# Reading a nanobody interface with a phage protein

The target is a phage protein from Bacillaceae, or possibly one domain of it.

Target sequence: MMARIKIDLEQPYDEFEIGGKVYKVYYDDDSLRKYEKQCHKFADEAEAKPEKEISQMSEEEKKKLEEKQRGLLKETIETFFGENTYEEIYEAAGRSLVNMTKVVMALSEWLDSKMNVAQQKRREHYTKRNKKKR

Starting nanobody, numbered sequentially: DVQLVESGGGVVQPGGSLRLSCVASGYDFGFIYMGWYRQAPGKEREKVAHIFLKSRIKYADSAKGRFTISRDESKNTVYLQMNSLRPEDTAAYYCRAATLLGLDNYWGQGTLVTVSS

In silico complex, binder last:
């Protein structure tokens, strides 16, 4: 007699609700690597520019920087939410880059939690060291 | 209007420690970038450390291993813990915050750190 063992597996995604619409954000291994790569790119671009004062830029330089930053934001949003999602999310945010910052911060916090869970499981195998007792 | 107010500067002996704070007000949303810069007399302003997004931290080589940046989003505050201070750390320290990767930048008025031998 052969036994059948059922293993129930749920698909690895969470749902974000933005402007009344629900977006699935997957956290399978490949997706997590893709998100991390995009966040590194985002950070590298920010590091390249923060020291230069905007008051020292020509109007053309300011426009080019803004276009670059908007393009990076679009790429980042669509890396998480899928192709062709940026414009509708931006409209739902009232076309406010301040509100889009909230979206990006929420994604960053969500990604940190997914990466931290993986780190937590690895530490459970190797006995978590109590740094506070030192 | 957005305001950044630094505090925690002072005079300390070499080897000592100071903790700088920068409180942001007049803005209800978090910044994606917060950082510390410093300027010694007669020198250009230089980056010391920053936090980008939630967890992307970078230190200047002169700060690595001695300084620790952190933020408390609930208080709109960024901190710089400075340990093992040296006379060459003497400078005015400035807080910087940015909303869209450097498009809207805000600076504090500075807090003076003097490390006297």
């Amino acid at each position: 007699m052969m036994a059948r063992i059922k293993i129930d597996l749920e698909q690895p995604y969470d749902e974000f609700e933005i402007g009344g619409k629900v977006y699935k954000v997957y956290y399978d291994d490949d997706s997590l690597r893709k998100y991390e790569k995009q966040c590194h790119k985002f950070a590298d671009e920010a590091e390249a520019k923060p020291e230069k004062e905007i008051s020292q830029m020509s109007e053309e330089e300011k426009k080019k920087l803004e276009e670059k930053q908007r393009g990076l934001l679009k790429e980042t949003i669509e890396t998480f939410f899928g192709e062709n999602t940026y414009e509708e999310i931006y409209e739902a945010a009232g076309r406010s880059l301040v509100n889009m910052t909230k979206v990006v911060m929420a994604l960053s916090e969500w990604l940190d939690s997914k990466m931290n869970v993986a780190q937590q499981k690895r530490r459970e195998h190797y006995t978590k060291r109590n740094k506070k007792k030192r | 209007d957005v305001q950044l107010v630094e505090s925690g500067g002072g005079v300390v002996q070499p080897g000592g420690s100071l903790r700088l704070s920068c409180v942001a007000s007049g803005y209800d949303f978090g910044f994606i970038y917060m950082g510390w810069y410093r300027q010694a007399p007669g020198k250009e302003r230089e980056k010391v450390a920053h936090i980008f997004l939630k967890s992307r931290i970078k230190y200047a080589d002169s700060a690595k291993g001695r300084f620790t940046i952190s933020r408390d989003e609930s208080k709109n505050t960024v901190y710089l813990q400075m340990n093992s201070l040296r006379p060459e750390d003497t400078a005015a320290y400035y807080c910087r915050a940015a909303t869209l990767l450097g498009l809207d930048n805000y600076w504090g008025q500075g807090t003076l750190v003097t490390v006297s031998s």

All structures and binding effects here are computed, and only experiments could confirm them.

## Edges and centre of the binding face

Problem: Do Leu53Val, Ser55Arg, Arg96Leu and Leu101Phe together help or harm the nanobody's predicted binding?

Solution: They harm it, and the starting design remains the running best. Phe101 reaches more target residues than leucine, but Val53 trades the target's Val104 and Ser108 for Ala43. Hydrogen bonds to the target's Asp112 and Pro50 backbone also disappear as the pose shifts. The combined losses may outweigh the ring's gains.

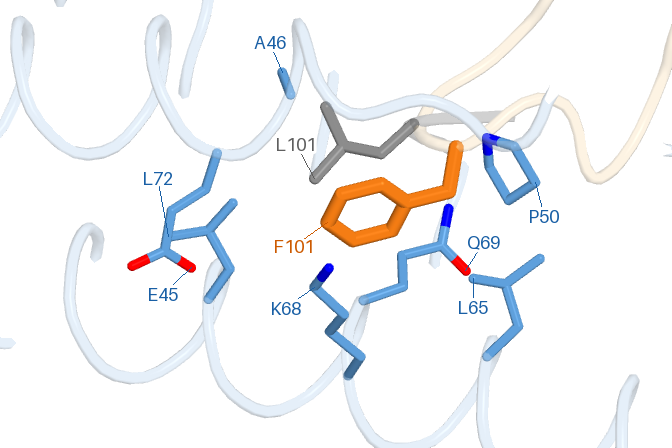
Leu101Phe, with the old side chain gray, the new one orange, and target residues including Lys68, Gln69 and Leu72 blue. The close-ups each come from a single predicted structure, whose polar contacts are dashed; a bond that most other predictions lack is treated as absent in the text.

Problem: Is the variant with Ile32Gln, Phe52Leu, Lys58Tyr and Arg96Trp predicted to be a stronger binder?

Solution: No, it is predicted to be far weaker and is dropped. It has no reliable pose, so only the old contacts offer clues. Removing Lys58's salt bridge to the target's Glu47 and Arg96's hydrogen bond to the target's Pro50 backbone may be costly.

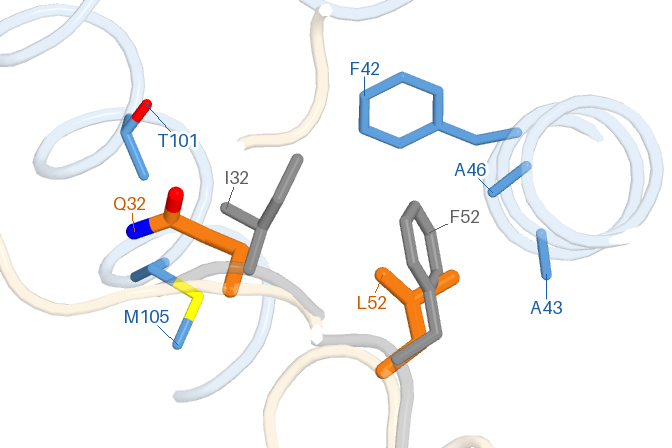
Phe52Leu and Ile32Gln, overlaid on the earlier pose, near the target's Phe42, Ala43 and Thr101.

Problem: What verdict would you give Tyr33Phe, Ser55Gly and Leu103Ile for predicted binding?

Solution: Unfavourable; predicted binding goes down, and the variant is discarded. Phe33 gains contact with the target's Glu47, but Gly55 lacks the hydroxyl that bonds to the target's Asp112. Ile103 keeps the target's Leu65 while exchanging Glu66 for Ile54. The missing hydroxyls or the altered branching could be responsible.

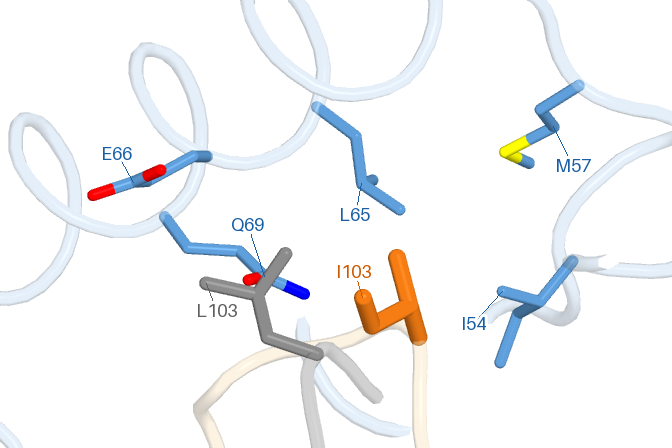
Leu103Ile beside the target's Ile54, Leu65 and Glu66.

Problem: Do Ile32Val, Lys54Asn, Leu101Phe and Asn105Asp help or harm computed binding?

Solution: Neither, really, so the starting design stays. Phe101 spreads across target residues including Leu65, Lys68 and Leu72, and in the shifted pose the binder's Asp28 pairs with the target's Lys102. However, Asn54 gives up lysine's salt bridge to the target's Glu109. Gains and losses appear to cancel.

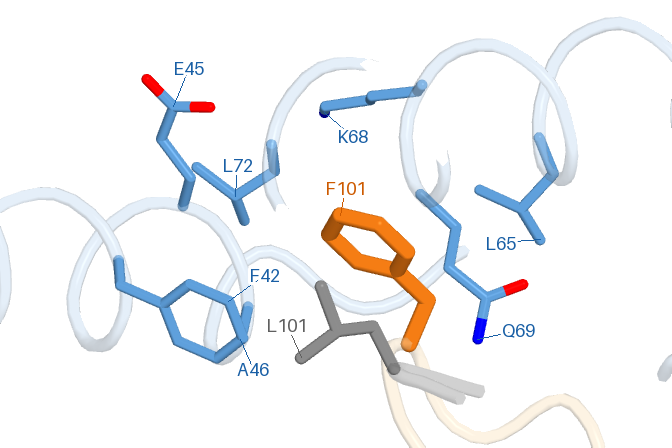
Leu101Phe among the target's Glu45, Ala46, Leu65 and Leu72.

Problem: Is the variant with Ile32Val, Lys54Asn, Ser55Ile and Leu101Phe expected to bind more strongly?

Solution: Yes, it is predicted to be stronger and becomes the running best. Phe101 again lies against the target's Leu65 and Leu72, nonpolar partners that suit its ring. Val32 meets the target's Met105, and Ile55 exchanges a hydrogen bond to the target's Asp112 for contact with Cys39. This variant differs from the previous one only in having Ile55 and retaining Asn105, so either or both may explain its advantage.

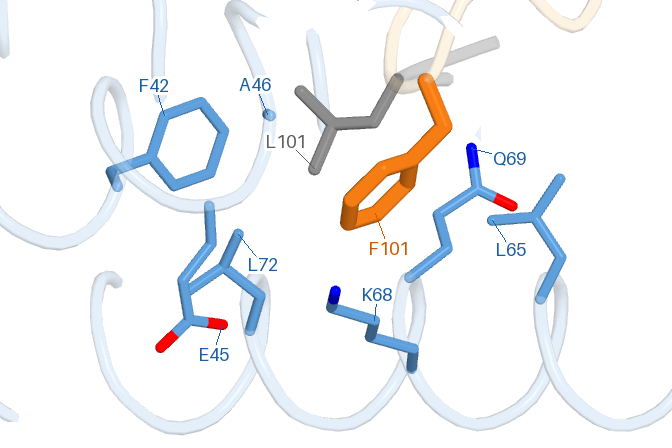
Leu101Phe with the target's Ala46, Leu65, Lys68, Gln69 and Leu72.

## CDR1, CDR2 and their surroundings

Problem: How would you judge Phe31Leu, Phe52Glu, Leu53Trp and Leu103Ile for modelled binding?

Solution: Very unfavourable; modelled binding falls sharply, and none is kept. No dependable pose emerges. In the running best, Phe52 rests on the target's Phe42, Ala43, Ala46 and Glu47, a largely nonpolar patch with an acidic edge that probably disfavours glutamate. Tryptophan may also be too bulky to replace Leu53.

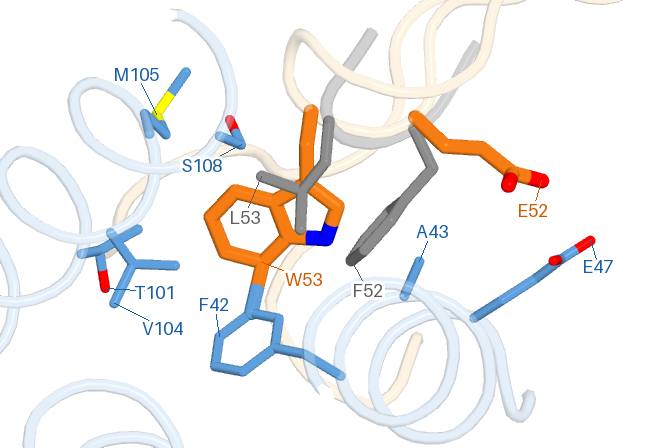
Leu53Trp and Phe52Glu near the target's Phe42, Glu47, Met105 and Ser108.

Problem: Do Asp28Lys, Phe29Tyr, Phe101Tyr and Leu103Phe help or harm predicted binding?

Solution: They harm it, and the running best stands. Asp28's backbone hydrogen bond and packing with the target's Lys102 are lost, plausibly because Lys28 brings like charges together. Tyr101 loses the target's Leu72. Phe103 touches more of the target than leucine does, without rescuing the variant.

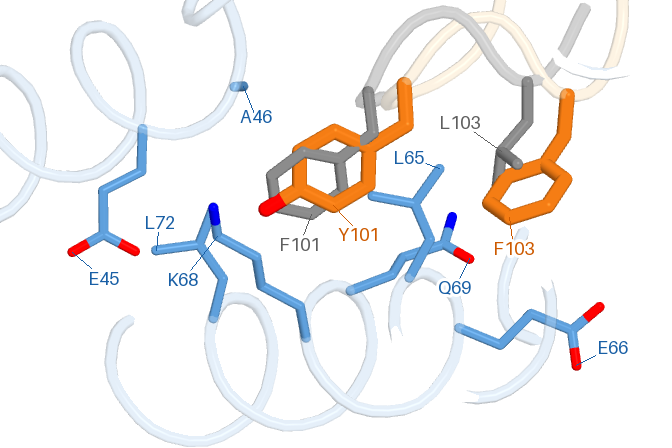
Phe101Tyr and Leu103Phe beside the target's Leu65, Glu66, Gln69 and Leu72.

Problem: Is the variant with Phe31Leu, Tyr33Phe and Arg56Met computed to be a stronger binder?

Solution: No, it is computed to be much weaker and is set aside. Its placement on the target is uncertain. In the running best, Phe31 and Tyr33 make little contact, whereas Arg56 hydrogen-bonds to the target's His40 and forms salt bridges with Asp44 and Glu47. Uncharged methionine cannot reproduce that network, making it a likely contributor.

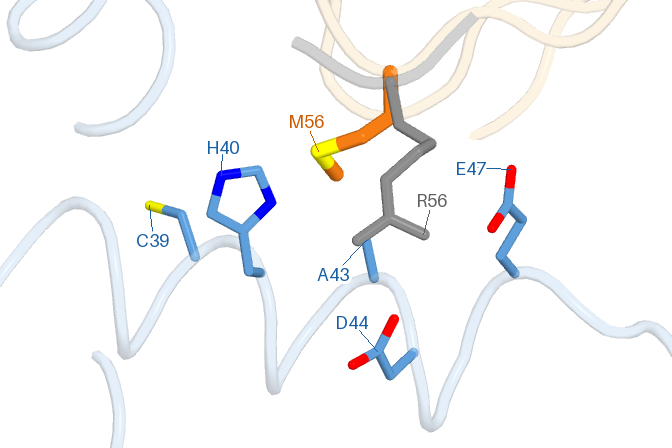
Arg56Met, overlaid on the earlier pose, near the target's His40, Asp44 and Glu47.

Problem: What verdict would you give Phe31Leu with Phe52Val for predicted binding?

Solution: Neutral; predicted binding is about flat, and the running best is unchanged. Either side chain at binder position 31 only grazes the target's Met105. Val52 retains just the target's Ala43, but the binder's Val32 now reaches the target's Phe42. Neighbours seem able to compensate for the missing ring.

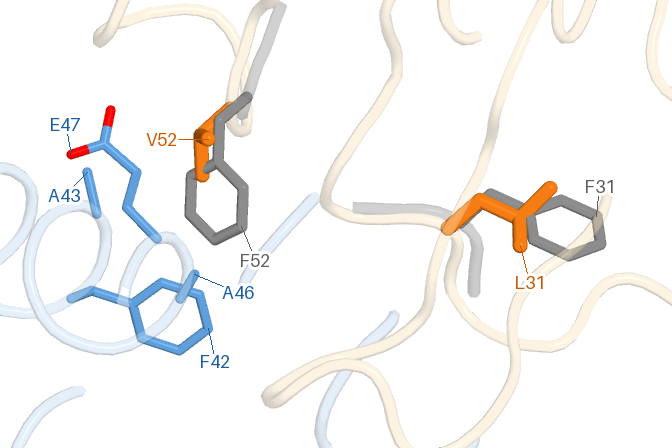
Phe52Val and Phe31Leu with the target's Phe42, Ala43, Ala46 and Glu47.

Problem: Do Gly30Glu, Phe31Tyr and Tyr33Asn help or harm modelled binding?

Solution: They harm it greatly and are dropped. Glu30 settles against the target's Lys102, while the binder's Asp28 loses its hold there and Val32 leaves the target's Met105. Neither Tyr31 nor Asn33 makes a lasting contact. Giving position 30 a side chain may distort CDR1, even when its charge looks complementary.

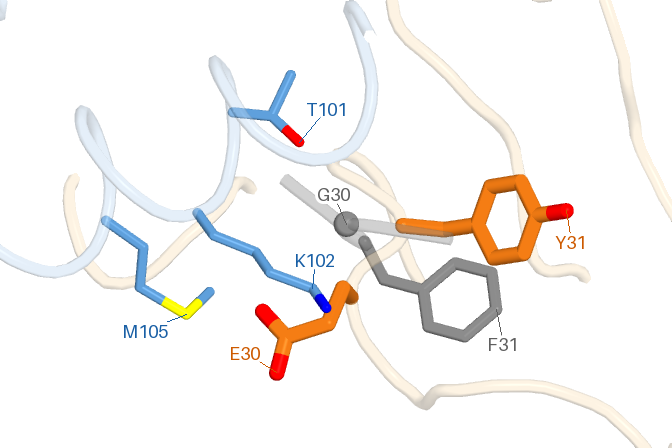
Gly30Glu and Phe31Tyr near the target's Thr101, Lys102 and Met105.

## CDR3 position 101 and the other loops

Problem: Is the variant with Gly30Asn, Asn54Ser and Phe101Trp predicted to bind more strongly?

Solution: No, its predicted binding is far weaker, and it is discarded. Trp101, although larger, loses the target's Lys68 and Leu72. Asn30 takes over Asp28's packing against the target's Lys102, while Ser54 stays marginal. Both the lost glycine and the enlarged ring are plausible causes.

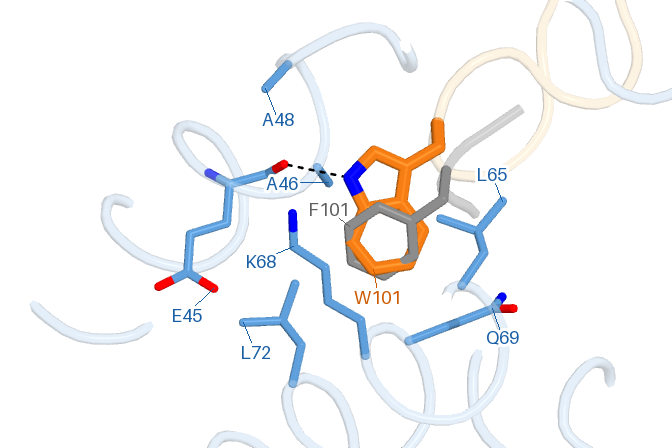
Phe101Trp among the target's Ala46, Leu65, Lys68 and Leu72.

Problem: How would you rate Lys58Tyr, Arg96Trp and Phe101Trp for computed binding?

Solution: Very unfavourable; computed binding drops steeply, so the running best stays. Here Trp101 keeps phenylalanine's partners and adds a hydrogen bond to the backbone of the target's Ala46. Trp96 removes a positive charge near the target's Lys49 but finds no stable partner, and Tyr58 forfeits the salt bridge to the target's Glu47. That bridge may matter more than the added contacts.

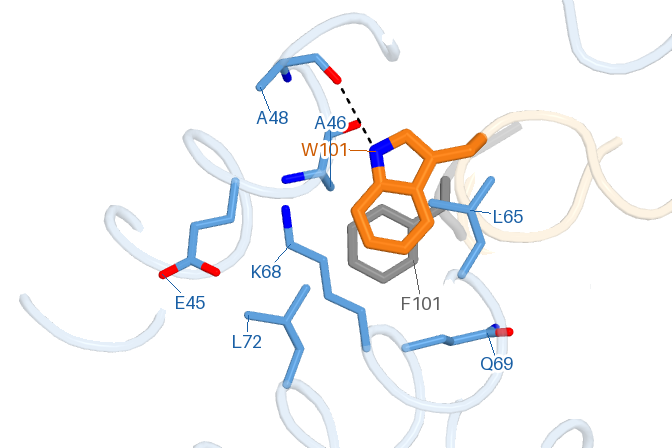
Phe101Trp beside the target's Ala46, Ala48, Gln69 and Leu72.

Problem: Do Leu53Pro, Arg56Gln and Phe101Leu help or harm predicted binding?

Solution: They harm it severely, and none carries forward. Pro53 loses the target's Phe42 and Ser108. Gln56 hydrogen-bonds to the target's Asp44 but cannot form arginine's salt bridges, and Leu101 retains only the target's Gln69. Thinning the contacts of CDR2 and CDR3 together probably explains the large fall.

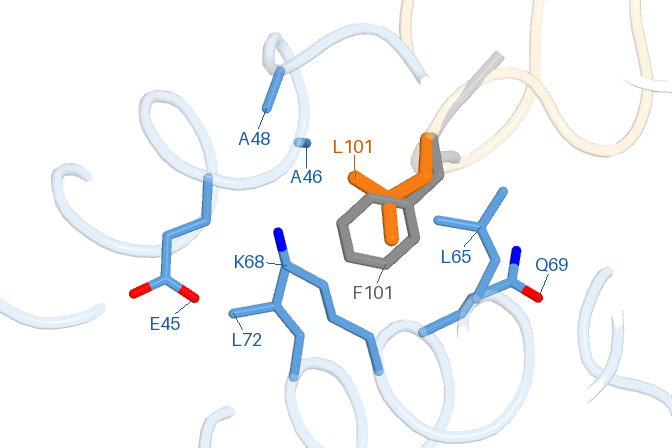
Phe101Leu with the target's Leu65, Lys68, Gln69 and Leu72.

## CDR2 and the flanks of CDR3

Problem: Is the variant with Leu53Phe, Arg56Tyr and Leu103Gly expected to be a stronger binder?

Solution: No, it is expected to be far weaker and is dropped. Without a trustworthy pose, any explanation is tentative. Tyr56 lacks the charge that suits the target's Asp44 and Glu47, Gly103 has no side chain to cover the target's Leu65, and Phe53 may crowd its site.

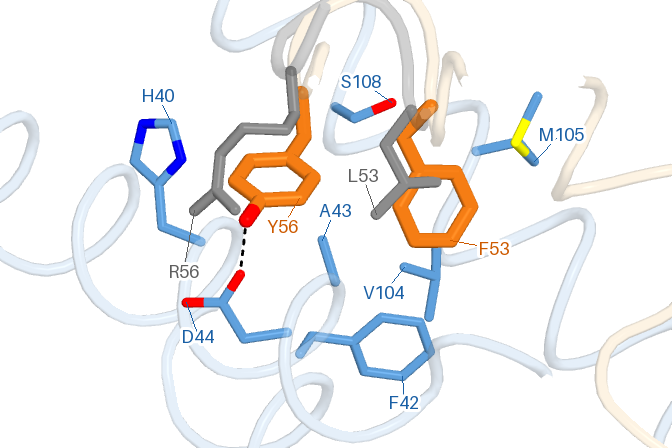
Arg56Tyr and Leu53Phe near the target's His40, Phe42, Asp44 and Ser108.

Problem: What verdict would you give Phe52Val with Ala98Lys for modelled binding?

Solution: Favourable; modelled binding goes up, and this becomes the running best. Val52 again keeps only the target's Ala43, while Val32 gains the target's Phe42. Lys98 merely brushes the target's Ala46, which Phe101 releases. Since Phe52Val is neutral alongside Phe31Leu, adding Lys98 or retaining Phe31 may make the difference, though the contacts do not show how.

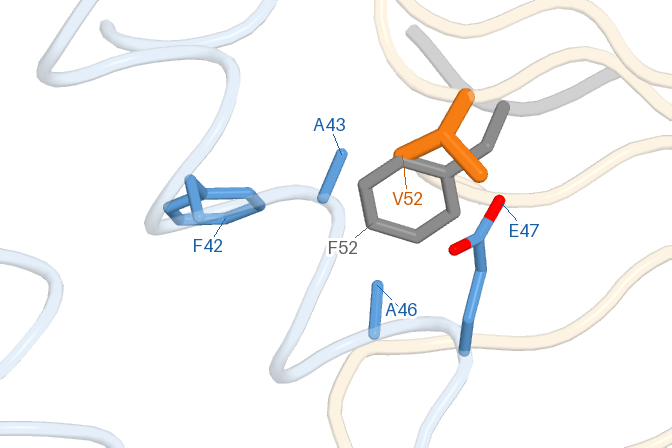
Phe52Val beside the target's Phe42, Ala43, Ala46 and Glu47.

Problem: Do Ile55Ser, Asp104Tyr and Asn105Asp help or harm predicted binding?

Solution: They help, and all three join the running best. Ser55 leaves the target's Cys39, His40 and Leu111 to hydrogen-bond with Ser108 and touch Asp112. The binder's Asn54 gains a hydrogen bond to the target's Glu109, and Asp28 switches to a salt bridge with the target's Lys102. These polar links may underlie the gain. Tyr104 and Asp105 make no persistent target contact, so their share is unclear.

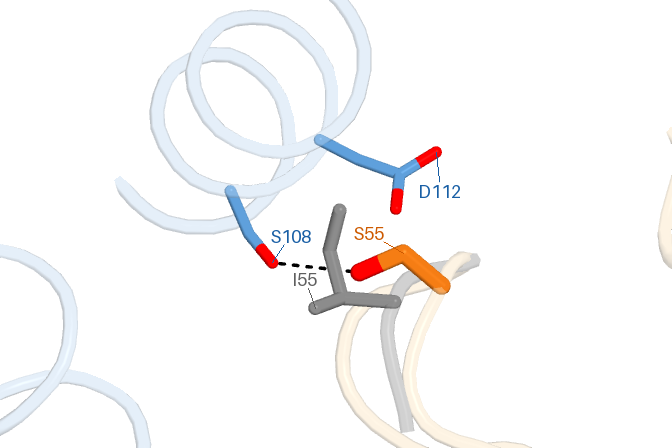
Ile55Ser, with the old binder overlaid on the new pose, near the target's Ser108 and Asp112.

## The whole interface

The overall best carries Ile32Val, Phe52Val, Lys54Asn, Ala98Lys, Leu101Phe, Asp104Tyr and Asn105Asp, with Ser55 restored. It is predicted to bind far better than the starting nanobody, through a confidently modelled interface.

Final sequence: DVQLVESGGGVVQPGGSLRLSCVASGYDFGFVYMGWYRQAPGKEREKVAHIVLNSRIKYADSAKGRFTISRDESKNTVYLQMNSLRPEDTAAYYCRAKTLFGLYDYWGQGTLVTVSS

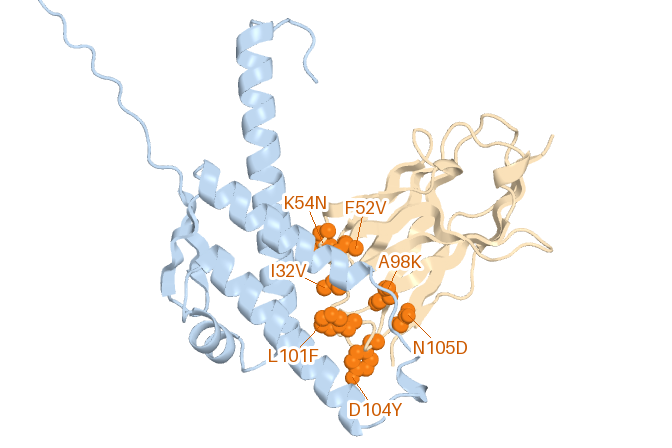
The final complex, with the target pale blue, the binder pale orange and side chains that differ from the start as orange spheres.

The predictions favour a nonpolar core of well-fitted side chains. The binder's Val32, Val52 and Leu53 cover the target's Phe42 and Ala43, while Leu100, Phe101 and Leu103 line the target helix from Leu65 to Leu72. Phenylalanine appears to suit position 101, since variants exchanging it for tyrosine, tryptophan or leucine all fare worse.

Around this core, they favour complementary charges, with the binder's Asp28, Arg56 and Lys58 facing the target's Lys102, Glu36 and Glu47, respectively. Small polar side chains at binder positions 54 and 55 supply hydrogen bonds to the target's Glu109 and Ser108.

Because mutations always come in groups here, lessons about single positions remain inferences. Within that limit, the predictions argue against removing the binder's positive charges at 56, 58 or 96, reversing Asp28's charge, placing an acid at 52, or replacing Gly30, Tyr33, Leu53 or Leu103.